Mutating a minibinder against a DUF452 family protein

The target is a DUF452 family protein from Parabacteroides.

Target sequence: MEIEKYICEGRPRLLLFFCGWSASPALFHSLQAEPDQDIWLVSDYRNLTFDADLSAYQSVTLLAWSLGVWVAEQLFADESSVHWERKIAINGTGCPVHDTEGIPEAIFRGTLENLTPDGIRRFNRRMCGGKERLAVWEAISPRSIDEISDELRYLFQAIQARKEKPADFTWDQAIVGLSDRIFPTANQLTHWQRRNVRIKEVQAPHDPFGLWKQWNELVTA

Starting binder, 67 residues: PLDWSQMTEAQKKAAAKKFLNYFFGSGSGSDDDDDDDDDDDVEDLYNQFSDEELQSLYSFYLADVRQ

Here is the predicted structure of the unmutated complex.
């Protein structure tokens, strides 16, 4: 697991963002934070080790995207020292391998079996929903196929191993993309309605980050 | 659309060729004149899945193409 401290100036507030599978943190450098916020971008889930002390921050805003939602749940379920300001899930669920509340298991396994250059390009087109977001992904140096294959395989195995012990973590809001073809919109709505989490629906694909120029637009609603 | 349980094996394979390519296909030159819709990649994927899994994929395929 990699933590990019993109802004680390000793500011009183932290914006902590958990990326999705395969993402480079560079994809999110264009989103602006408030002047009093540091920004940490978390990626590369080949392990679940989070070796950072957040207790010194006056407040922490958590945003997690896609499989990063589940990762954040695992890391912070027993956490009592962090001063949470807001906790927001984005196009992800706490049951990420699930036929009715996540990515259907057959689709998840099929994605694992088809991690070729063409398979990844097809996945990125479905995730981005259009050429504008896809161009942003294509402009960033990709993580290697071997690295992202290991990441997805690790996540699948870890998710399945922990299915019987769901994390006890509370989100303030879930942002659900209405055109999400990776985490089916209906499955996300089912999940978050069951958990009584406030849902904000947006007209967006799985990668919704073309909607915003500032992190605060995701947080305020 | 037919219910999966009502299909013959030939009908299941024909449907699976569509939804497996939709979800996992290579994206190689589909507008080429070779007309090779039944390649070994799709057959291998079909054989990797149980009947219940193929039924689930079919159901998700139908929901996706309606959007």
């Amino acid at each position: 697991m990699e933590i990019e401290k993109y802004i680390c100036e000793g500011r009183p507030r932290l914006l902590l963002f958990f990326c999705g599978w395969s993402a480079s943190p560079a994809l999110f450098h264009s989103l602006q934070a408030e002047p009093d916020q540091d920004i940490w971008l978390v990626s590369d889930y080949r392990n679940l080790t989070f070796d950072a002390d957040l207790s010194a921050y006056q407040s922490v805003t958590l945003l997690a995207w896609s499989l990063g939602v589940w990762v954040a749940e695992q890391l912070f379920a027993d956490e009592s020292s962090v001063h949470w300001e807001r906790k927001i899930a984005i196009n992800g669920t706490g049951c990420p391998v699930h036929d009715t509340e996540g990515i259907p298991e057959a689709i998840f396994r099929g994605t694992l079996e088809n991690l070729t250059p063409d398979g990844i390009r097809r996945f990125n087109r479905r995730m981005c929903g259009g050429k504008e977001r896809l161009a942003v992904w294509e402009a960033i140096s990709p993580r290697s196929i071997d690295e992202i294959s290991d990441e997805l395989r690790y996540l699948f195995q870890a998710i399945q191993a922990r299915k019987e012990k769901p994390a006890d973590f509370t989100w303030d809001q879930a942002i659900v993309g209405l055109s999400d073809r990776i985490f089916p919109t209906a499955n996300q709505l089912t999940h978050w309605q069951r958990r009584n989490v406030r849902i904000k629906e947006v007209q967006a694909p799985h990668d919704p980050f073309g909607l915003w120029k500032q992190w605060n637009e995701l947080v305020t609603a | 659309p037919l219910d999966w349980s009502q299909m013959t094996e030939a009908q299941k394979k024909a449907a699976a060729k569509k939804f497996l390519n939709y979800f996992f296909g290579s994206g190689s030159g589909s507008d080429d004149d070779d007309d090779d819709d039944d390649d070994d990649d799709v057959e291998d994927l079909y054989n990797q899945f149980s009947d219940e899994e193929l039924q689930s994929l079919y159901s998700f395929y139908l929901a996706d193409v309606r959007q």

None of these binders has been made or tested, so every structure and every effect on binding described here is a prediction.

The first candidate puts F60D+D64E into the binder's third helix. In the starting design, our baseline, Phe60 rests against the target's Pro104 and Ile107, and Asp64 forms a salt bridge with its Arg126. The pair comes out behind in the prediction, with no reliable placement on the target. Putting a charge beside two nonpolar side chains is a plausible cause, though the mutations are not tested separately.

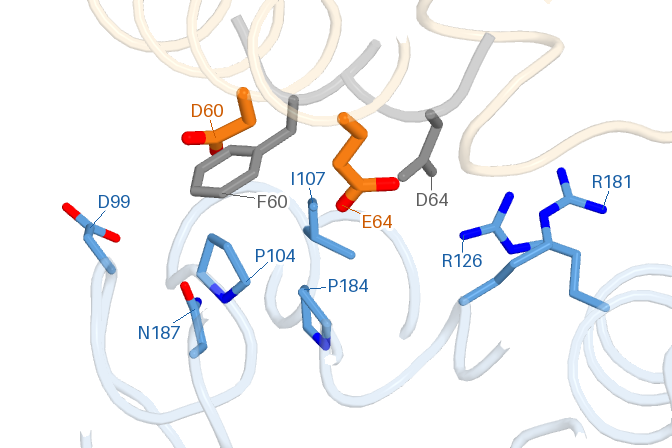
F60D+D64E, with old side chains in gray, new ones in orange, and target residues, including Pro104, Ile107 and Arg126, in blue. Throughout, dashed lines are the polar contacts of just the one model drawn; the text counts only contacts that most of the models share.

Next is E53K+F60M. The binder's Glu53 touches target Ala106 and pairs with target Arg109, while Phe60 covers the Pro104 and Ile107 patch. Predicted affinity falls, and the binding position is again uncertain. Methionine is still nonpolar, so suspicion leans toward the lysine, which could repel the arginine that glutamate attracts.

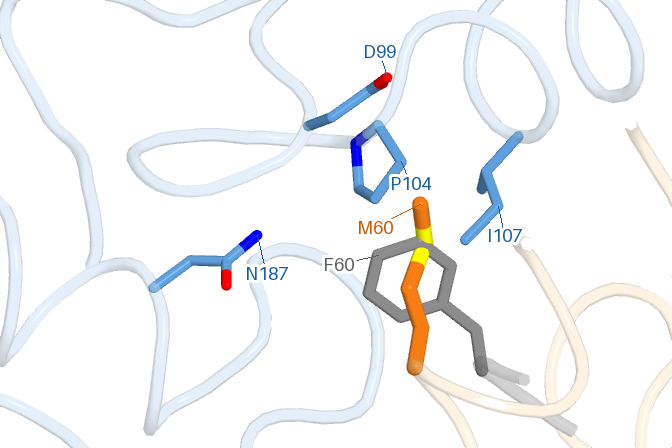
F60M beside target Asp99, Pro104, Ile107 and Asn187.

Y22F+F23V+S28A+E53K combines that charge reversal with changes in and just after the first helix. Tyr22 lies against target Arg181 and hydrogen-bonds to it, Phe23 contacts target Ile107, and Ser28 grazes target Arg122. This candidate is inferior by the score. There is no trustworthy complex to inspect, and the lost hydroxyl at 22, the smaller side chain at 23 or the reversed charge at 53 could each contribute.

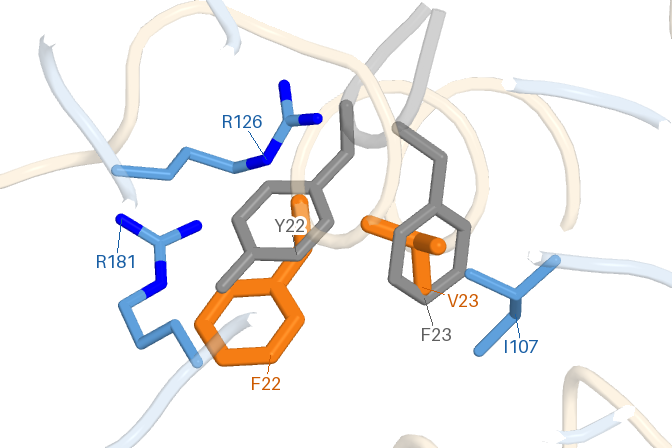
Y22F+F23V with target Ile107, Arg126 and Arg181.

F23K+Q48R replaces the ring that meets target Ile107, along with a second-helix glutamine that only brushes target Glu113. It ends up behind the baseline in the prediction and finds no convincing binding position. Trading a nonpolar contact for a charged lysine probably hurts, although the arginine's share is unknown.

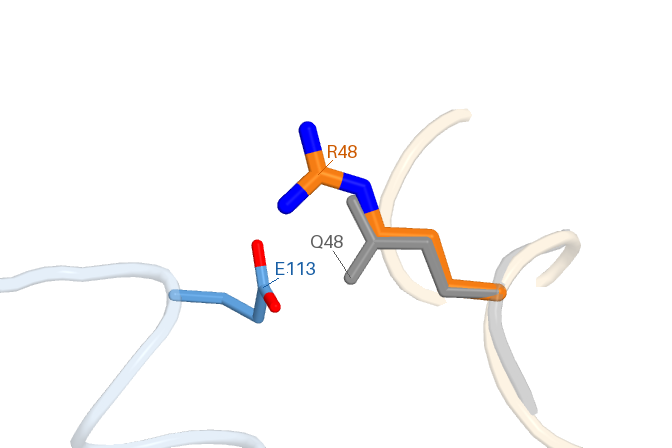
Q48R near target Glu113, with the variant laid onto the baseline's pose.

F60L changes only the third-helix ring that sits on target Pro104 and Ile107. Predicted affinity is essentially unchanged, and the baseline stays. Leu60 keeps Pro104 and exchanges Ile107 for target Pro184. Elsewhere, the binder's backbone at Phe24 and Gly25 gains hydrogen bonds to target Arg126, while Leu57 loses target Ala106. Position 60 apparently does not need an aromatic ring.

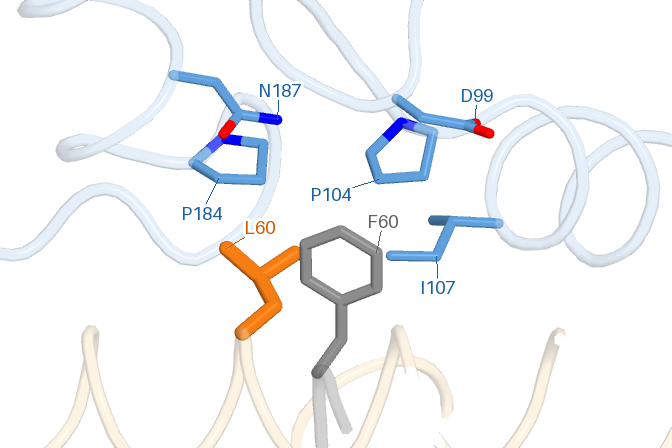
F60L among target Pro104, Ile107 and Pro184.

F24R alters a first-helix residue whose ring lies across target Ile107, Gly110 and Thr111, and whose backbone bonds to target Asn114. Predicted affinity drops, and the binder can no longer be placed with confidence. Glycine has no side chain, so Gly110 probably leaves a shallow spot on the target helix that suits a flat ring better than a flexible, charged arginine.

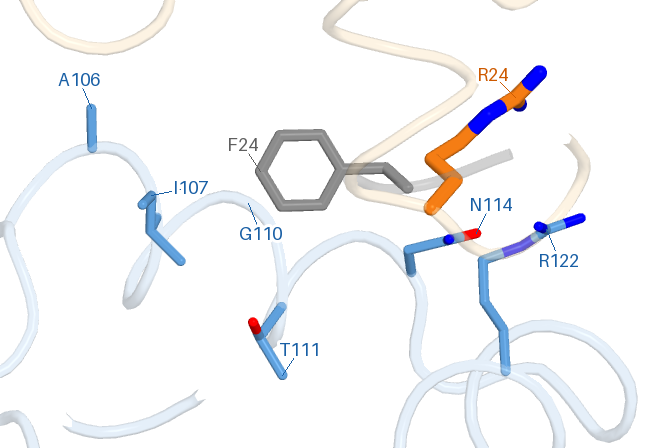
F24R laid onto the baseline's pose, near target Ile107, Gly110, Thr111 and Asn114.

Q48K returns to the binder glutamine at the fringe of target Glu113. It comes out ahead in the prediction and becomes the baseline. Lys48 hydrogen-bonds to the backbone of Glu113, rather than making the salt bridge the charges might suggest. The binder's Phe24 and Gly25 also gain backbone bonds to target Arg126. Those appear with F60L too, without a net benefit, so the lysine's own bond may be what helps.

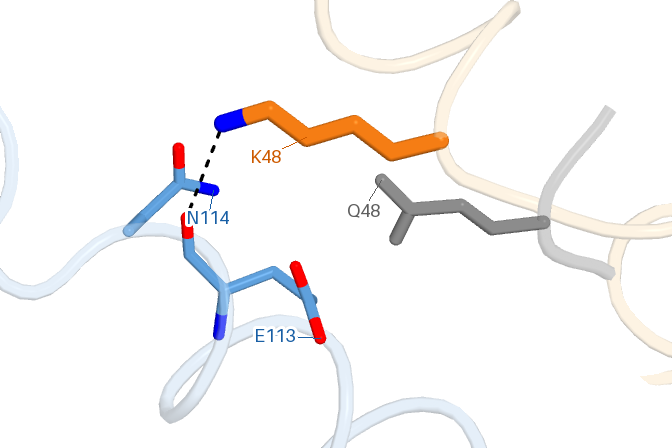
Q48K beside target Glu113 and Asn114.

V42D changes a second-helix valine that has no lasting contact with the target. The result is inferior by the score. Asp42 makes no steady contact either, yet the binder loses backbone bonds from Tyr22 to target Arg181 and from Phe24 and Gly25 to target Arg126. The effect looks indirect: another acid in a very acidic stretch may unsettle the binder's own fold.

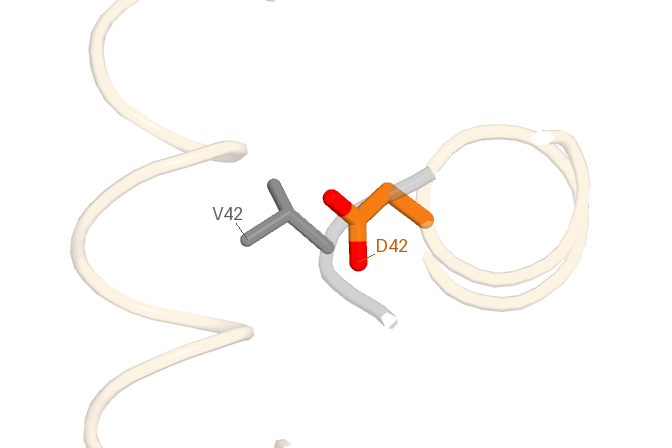
V42D, with no target residue close enough to be drawn.

N21H+D64N alters the first and third helices. Neither Asn21 nor Asp64 holds a steady target contact in the current baseline. Predicted affinity rises, and both mutations are kept. His21 still has no regular partner, and Asn64 just reaches target Ala186. The binder's Phe60 gains target Pro184 and Asn187 while leaving Asp99, and Lys48 loses its bond. Better seating of the third helix is possible, but the contacts offer no clear explanation.

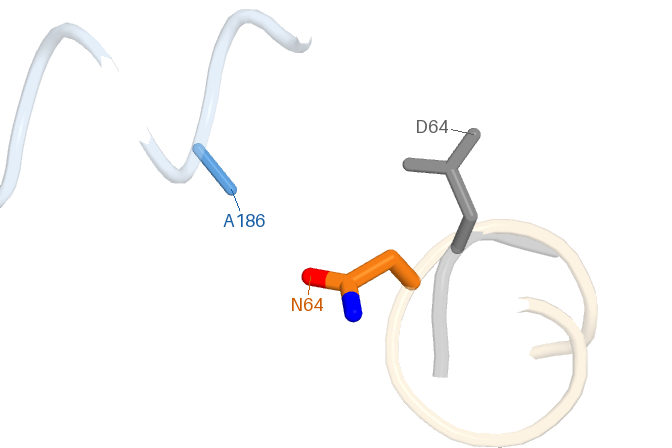
D64N next to target Ala186.

In D37E+L57I, Asp37 of the second helix has no steady partner on the target, while Leu57 of the third sits against target Ala106 and Ile107. The candidate is superior by the score and takes over as the baseline. Ile57 touches the same pair, and Glu37 remains unengaged. Around them, binder Glu53 recovers its contacts with target Ala106 and Arg109, and Lys48 its bond to target Glu113. Isoleucine's shape may settle its neighbors, though Glu37 could also contribute.

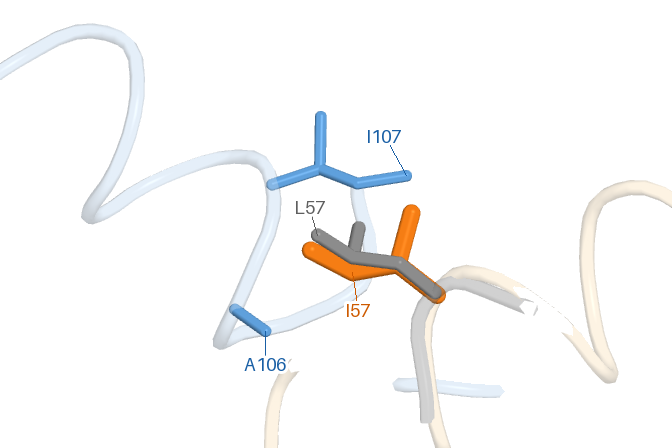
L57I against target Ala106 and Ile107.

Y22W+F24D replaces two first-helix rings. Tyr22 leans on target Arg181, and Phe24 covers target Ile107 and Gly110 while its backbone bonds to Arg122 and Arg126. Predicted affinity falls steeply. Trp22 preserves the Arg181 contacts, but Asp24 forms salt bridges with target Arg122 and Arg125, and the binder shifts, losing contacts at Gly25, Leu45 and Lys48. The new charge pairs seem a poor exchange for the ring's nonpolar packing.

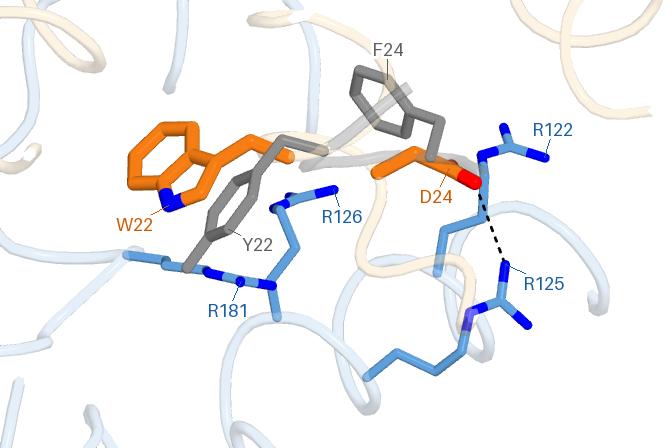
Y22W+F24D near target Arg122, Arg125, Arg126 and Arg181, with the old binder laid onto the new pose.

F24Q+F49Y changes two binder residues that meet at target Gly110: Phe24, which also touches Ile107, and Phe49, in the loop before the third helix. This pair comes out far behind in the prediction. Gln24 stays on Gly110 and hydrogen-bonds to the backbone of Ile107, while Tyr49 contacts target Ala106 and bonds to its backbone. Added polar bonds again seem unable to replace the ring at 24, although Tyr49 may share the blame.

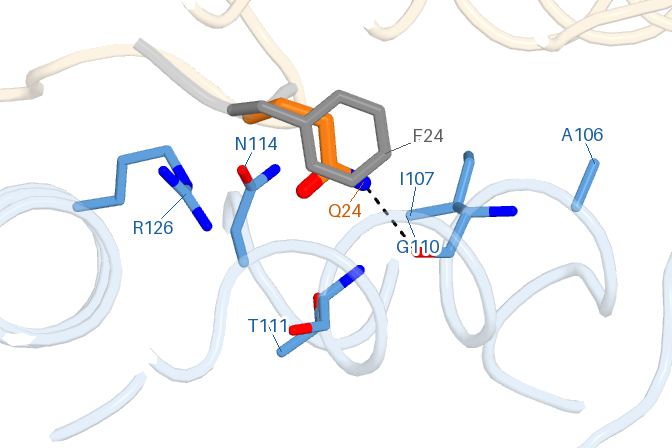
F24Q with target Ala106, Ile107, Gly110 and Arg126.

D41L+F60T+A63Y+R66A reaches from the second helix to the binder's tail. Asp41 forms a salt bridge with target Arg122, and Phe60 now touches target Pro104, Ile107, Pro184 and Asn187. Ala63 and Arg66 have no steady target contacts. Predicted affinity rises, and all four mutations enter the baseline.

Leu41 still lies along Arg122, and Thr60 keeps both prolines. Tyr63 reaches new ground, resting on target Ala186 and hydrogen-bonding to Thr190, while binder Asn64 picks up target Pro184 and the backbone of Thr185. Some contacts go, including the Lys48 bond. A smaller residue at 60 and a larger one at 63 may fit the third helix more closely to this region, but no single mutation can take the credit.

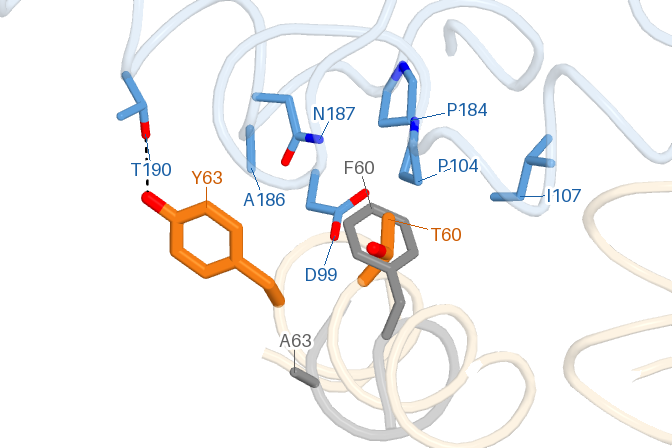
F60T+A63Y with target Pro104, Pro184, Ala186 and Thr190.

F24W+L45N enlarges the ring over target Ile107 and Gly110 and replaces a second-helix leucine that skims target Asn114. By the score, it is far inferior. Trp24 retains the phenylalanine's contacts, and Asn45 adds a hydrogen bond to Asn114. However, binder Tyr22 loses its packing against target Arg181, and Thr60 and Asn64 both leave target Pro184. The bulkier ring may disturb the fit farther along, though the loss of Leu45 could matter as well.

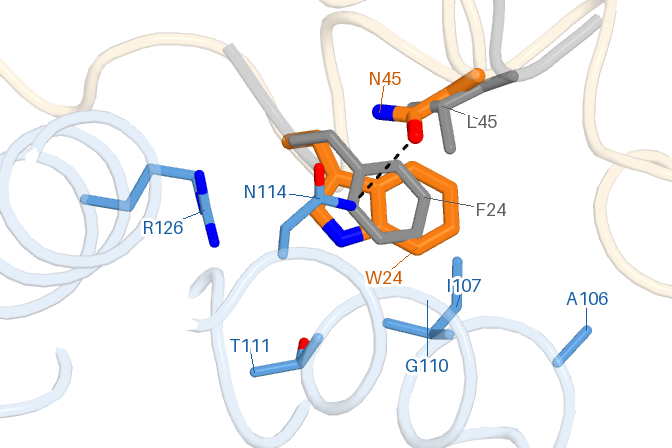
F24W+L45N near target Ile107, Gly110 and Asn114.

H21Q+Y22F+F24L+I57V involves two parts of the target. His21 is at the edge of target Arg181 and Tyr22 lies against it, while Phe24 covers target Ile107 and Gly110, and Ile57 meets target Ala106 and Ile107. The prediction puts this candidate far behind. Phe22 and Leu24 keep the old contacts and Gln21 adds a backbone bond to Arg181, but Val57 loses Ala106, and the third helix gives up contacts at target Pro184 and Thr185. Smaller side chains may fill the interface less completely even where they touch the same residues.

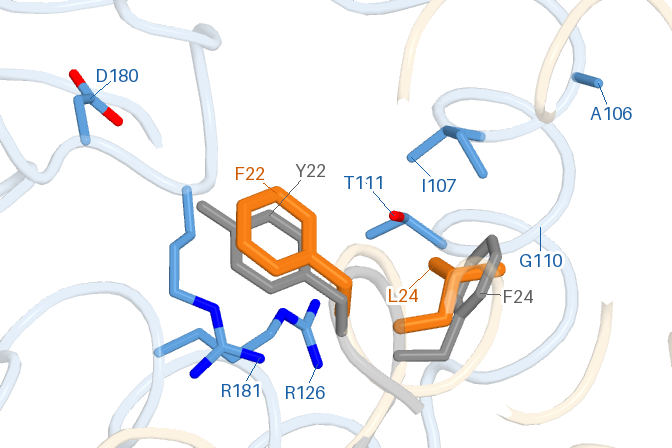
Y22F+F24L with target Ile107, Gly110, Arg126 and Arg181.

F24V+D38Q removes the ring from target Ile107 and Gly110 and neutralizes a second-helix aspartate paired with target Arg122. A large fall in predicted affinity follows. Val24 keeps only the backbone bond to target Arg126, and Gln38 touches Arg122 without a salt bridge. New salt bridges, from binder Asp34 to target Arg121 and from Lys48 to target Glu113, do not compensate. Valine is probably too short for this patch, and the lost charge may add to the cost.

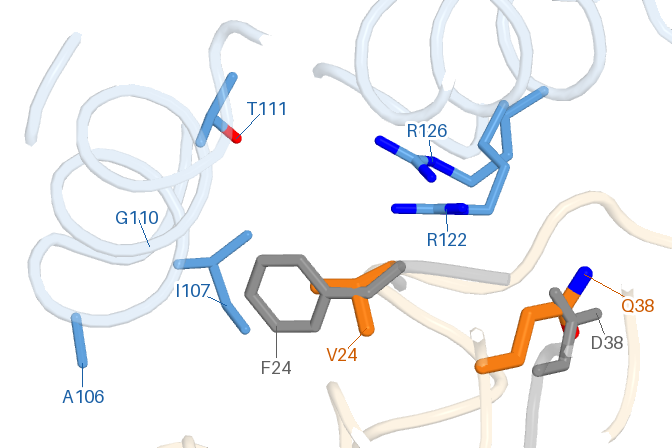
F24V+D38Q beside target Ile107, Gly110, Arg122 and Arg126.

F49M replaces the binder's loop phenylalanine, which now rests on target Ala106. The candidate draws about level in the prediction and is not carried forward. Met49 hardly reaches Ala106, which suggests that this contact contributes little.

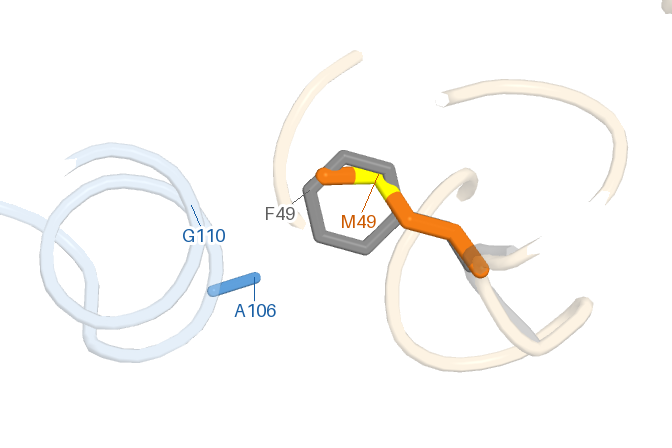
F49M near target Ala106 and Gly110.

The best design overall is therefore N21H+D37E+D41L+Q48K+L57I+F60T+A63Y+D64N+R66A. It comes out far ahead of the start in the prediction, with a confidently modelled interface.

Final binder: PLDWSQMTEAQKKAAAKKFLHYFFGSGSGSDDDDDDEDDDLVEDLYNKFSDEELQSIYSTYLYNVAQ

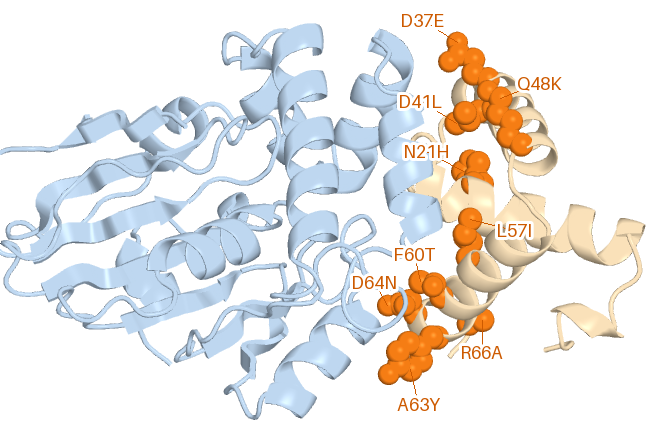
The whole final complex, with the target in pale blue, the binder in pale orange, and side chains that differ from the start as orange spheres.

What the predictions favor most clearly is phenylalanine at binder position 24, lying over target Ile107 and Gly110. Every candidate that replaces it does worse, although only arginine is tried alone. Around it, binder Phe23 and Ile57 give nonpolar cover to Ile107, Tyr22 rests on target Arg181, and the backbone of residues 23 to 25 bonds to target Arg126. Acids at binder positions 34 and 38 pair with target Arg125 and Arg122.

On the third helix, the favored combination is Thr60, Tyr63 and Asn64: a small side chain, a ring with a hydroxyl and a neutral amide, which together supply packing and hydrogen bonds from target Pro184 to Thr190. Binder positions 49 and 60 can do without their rings, and lysine at 48 helps when introduced, even though its bond does not persist. The predictions argue against an acid at 42 and, less certainly because other mutations come along, against lysine at 53 or losing the ring at 23. Above all, they discourage trading the fit of Phe24 for extra hydrogen bonds or salt bridges.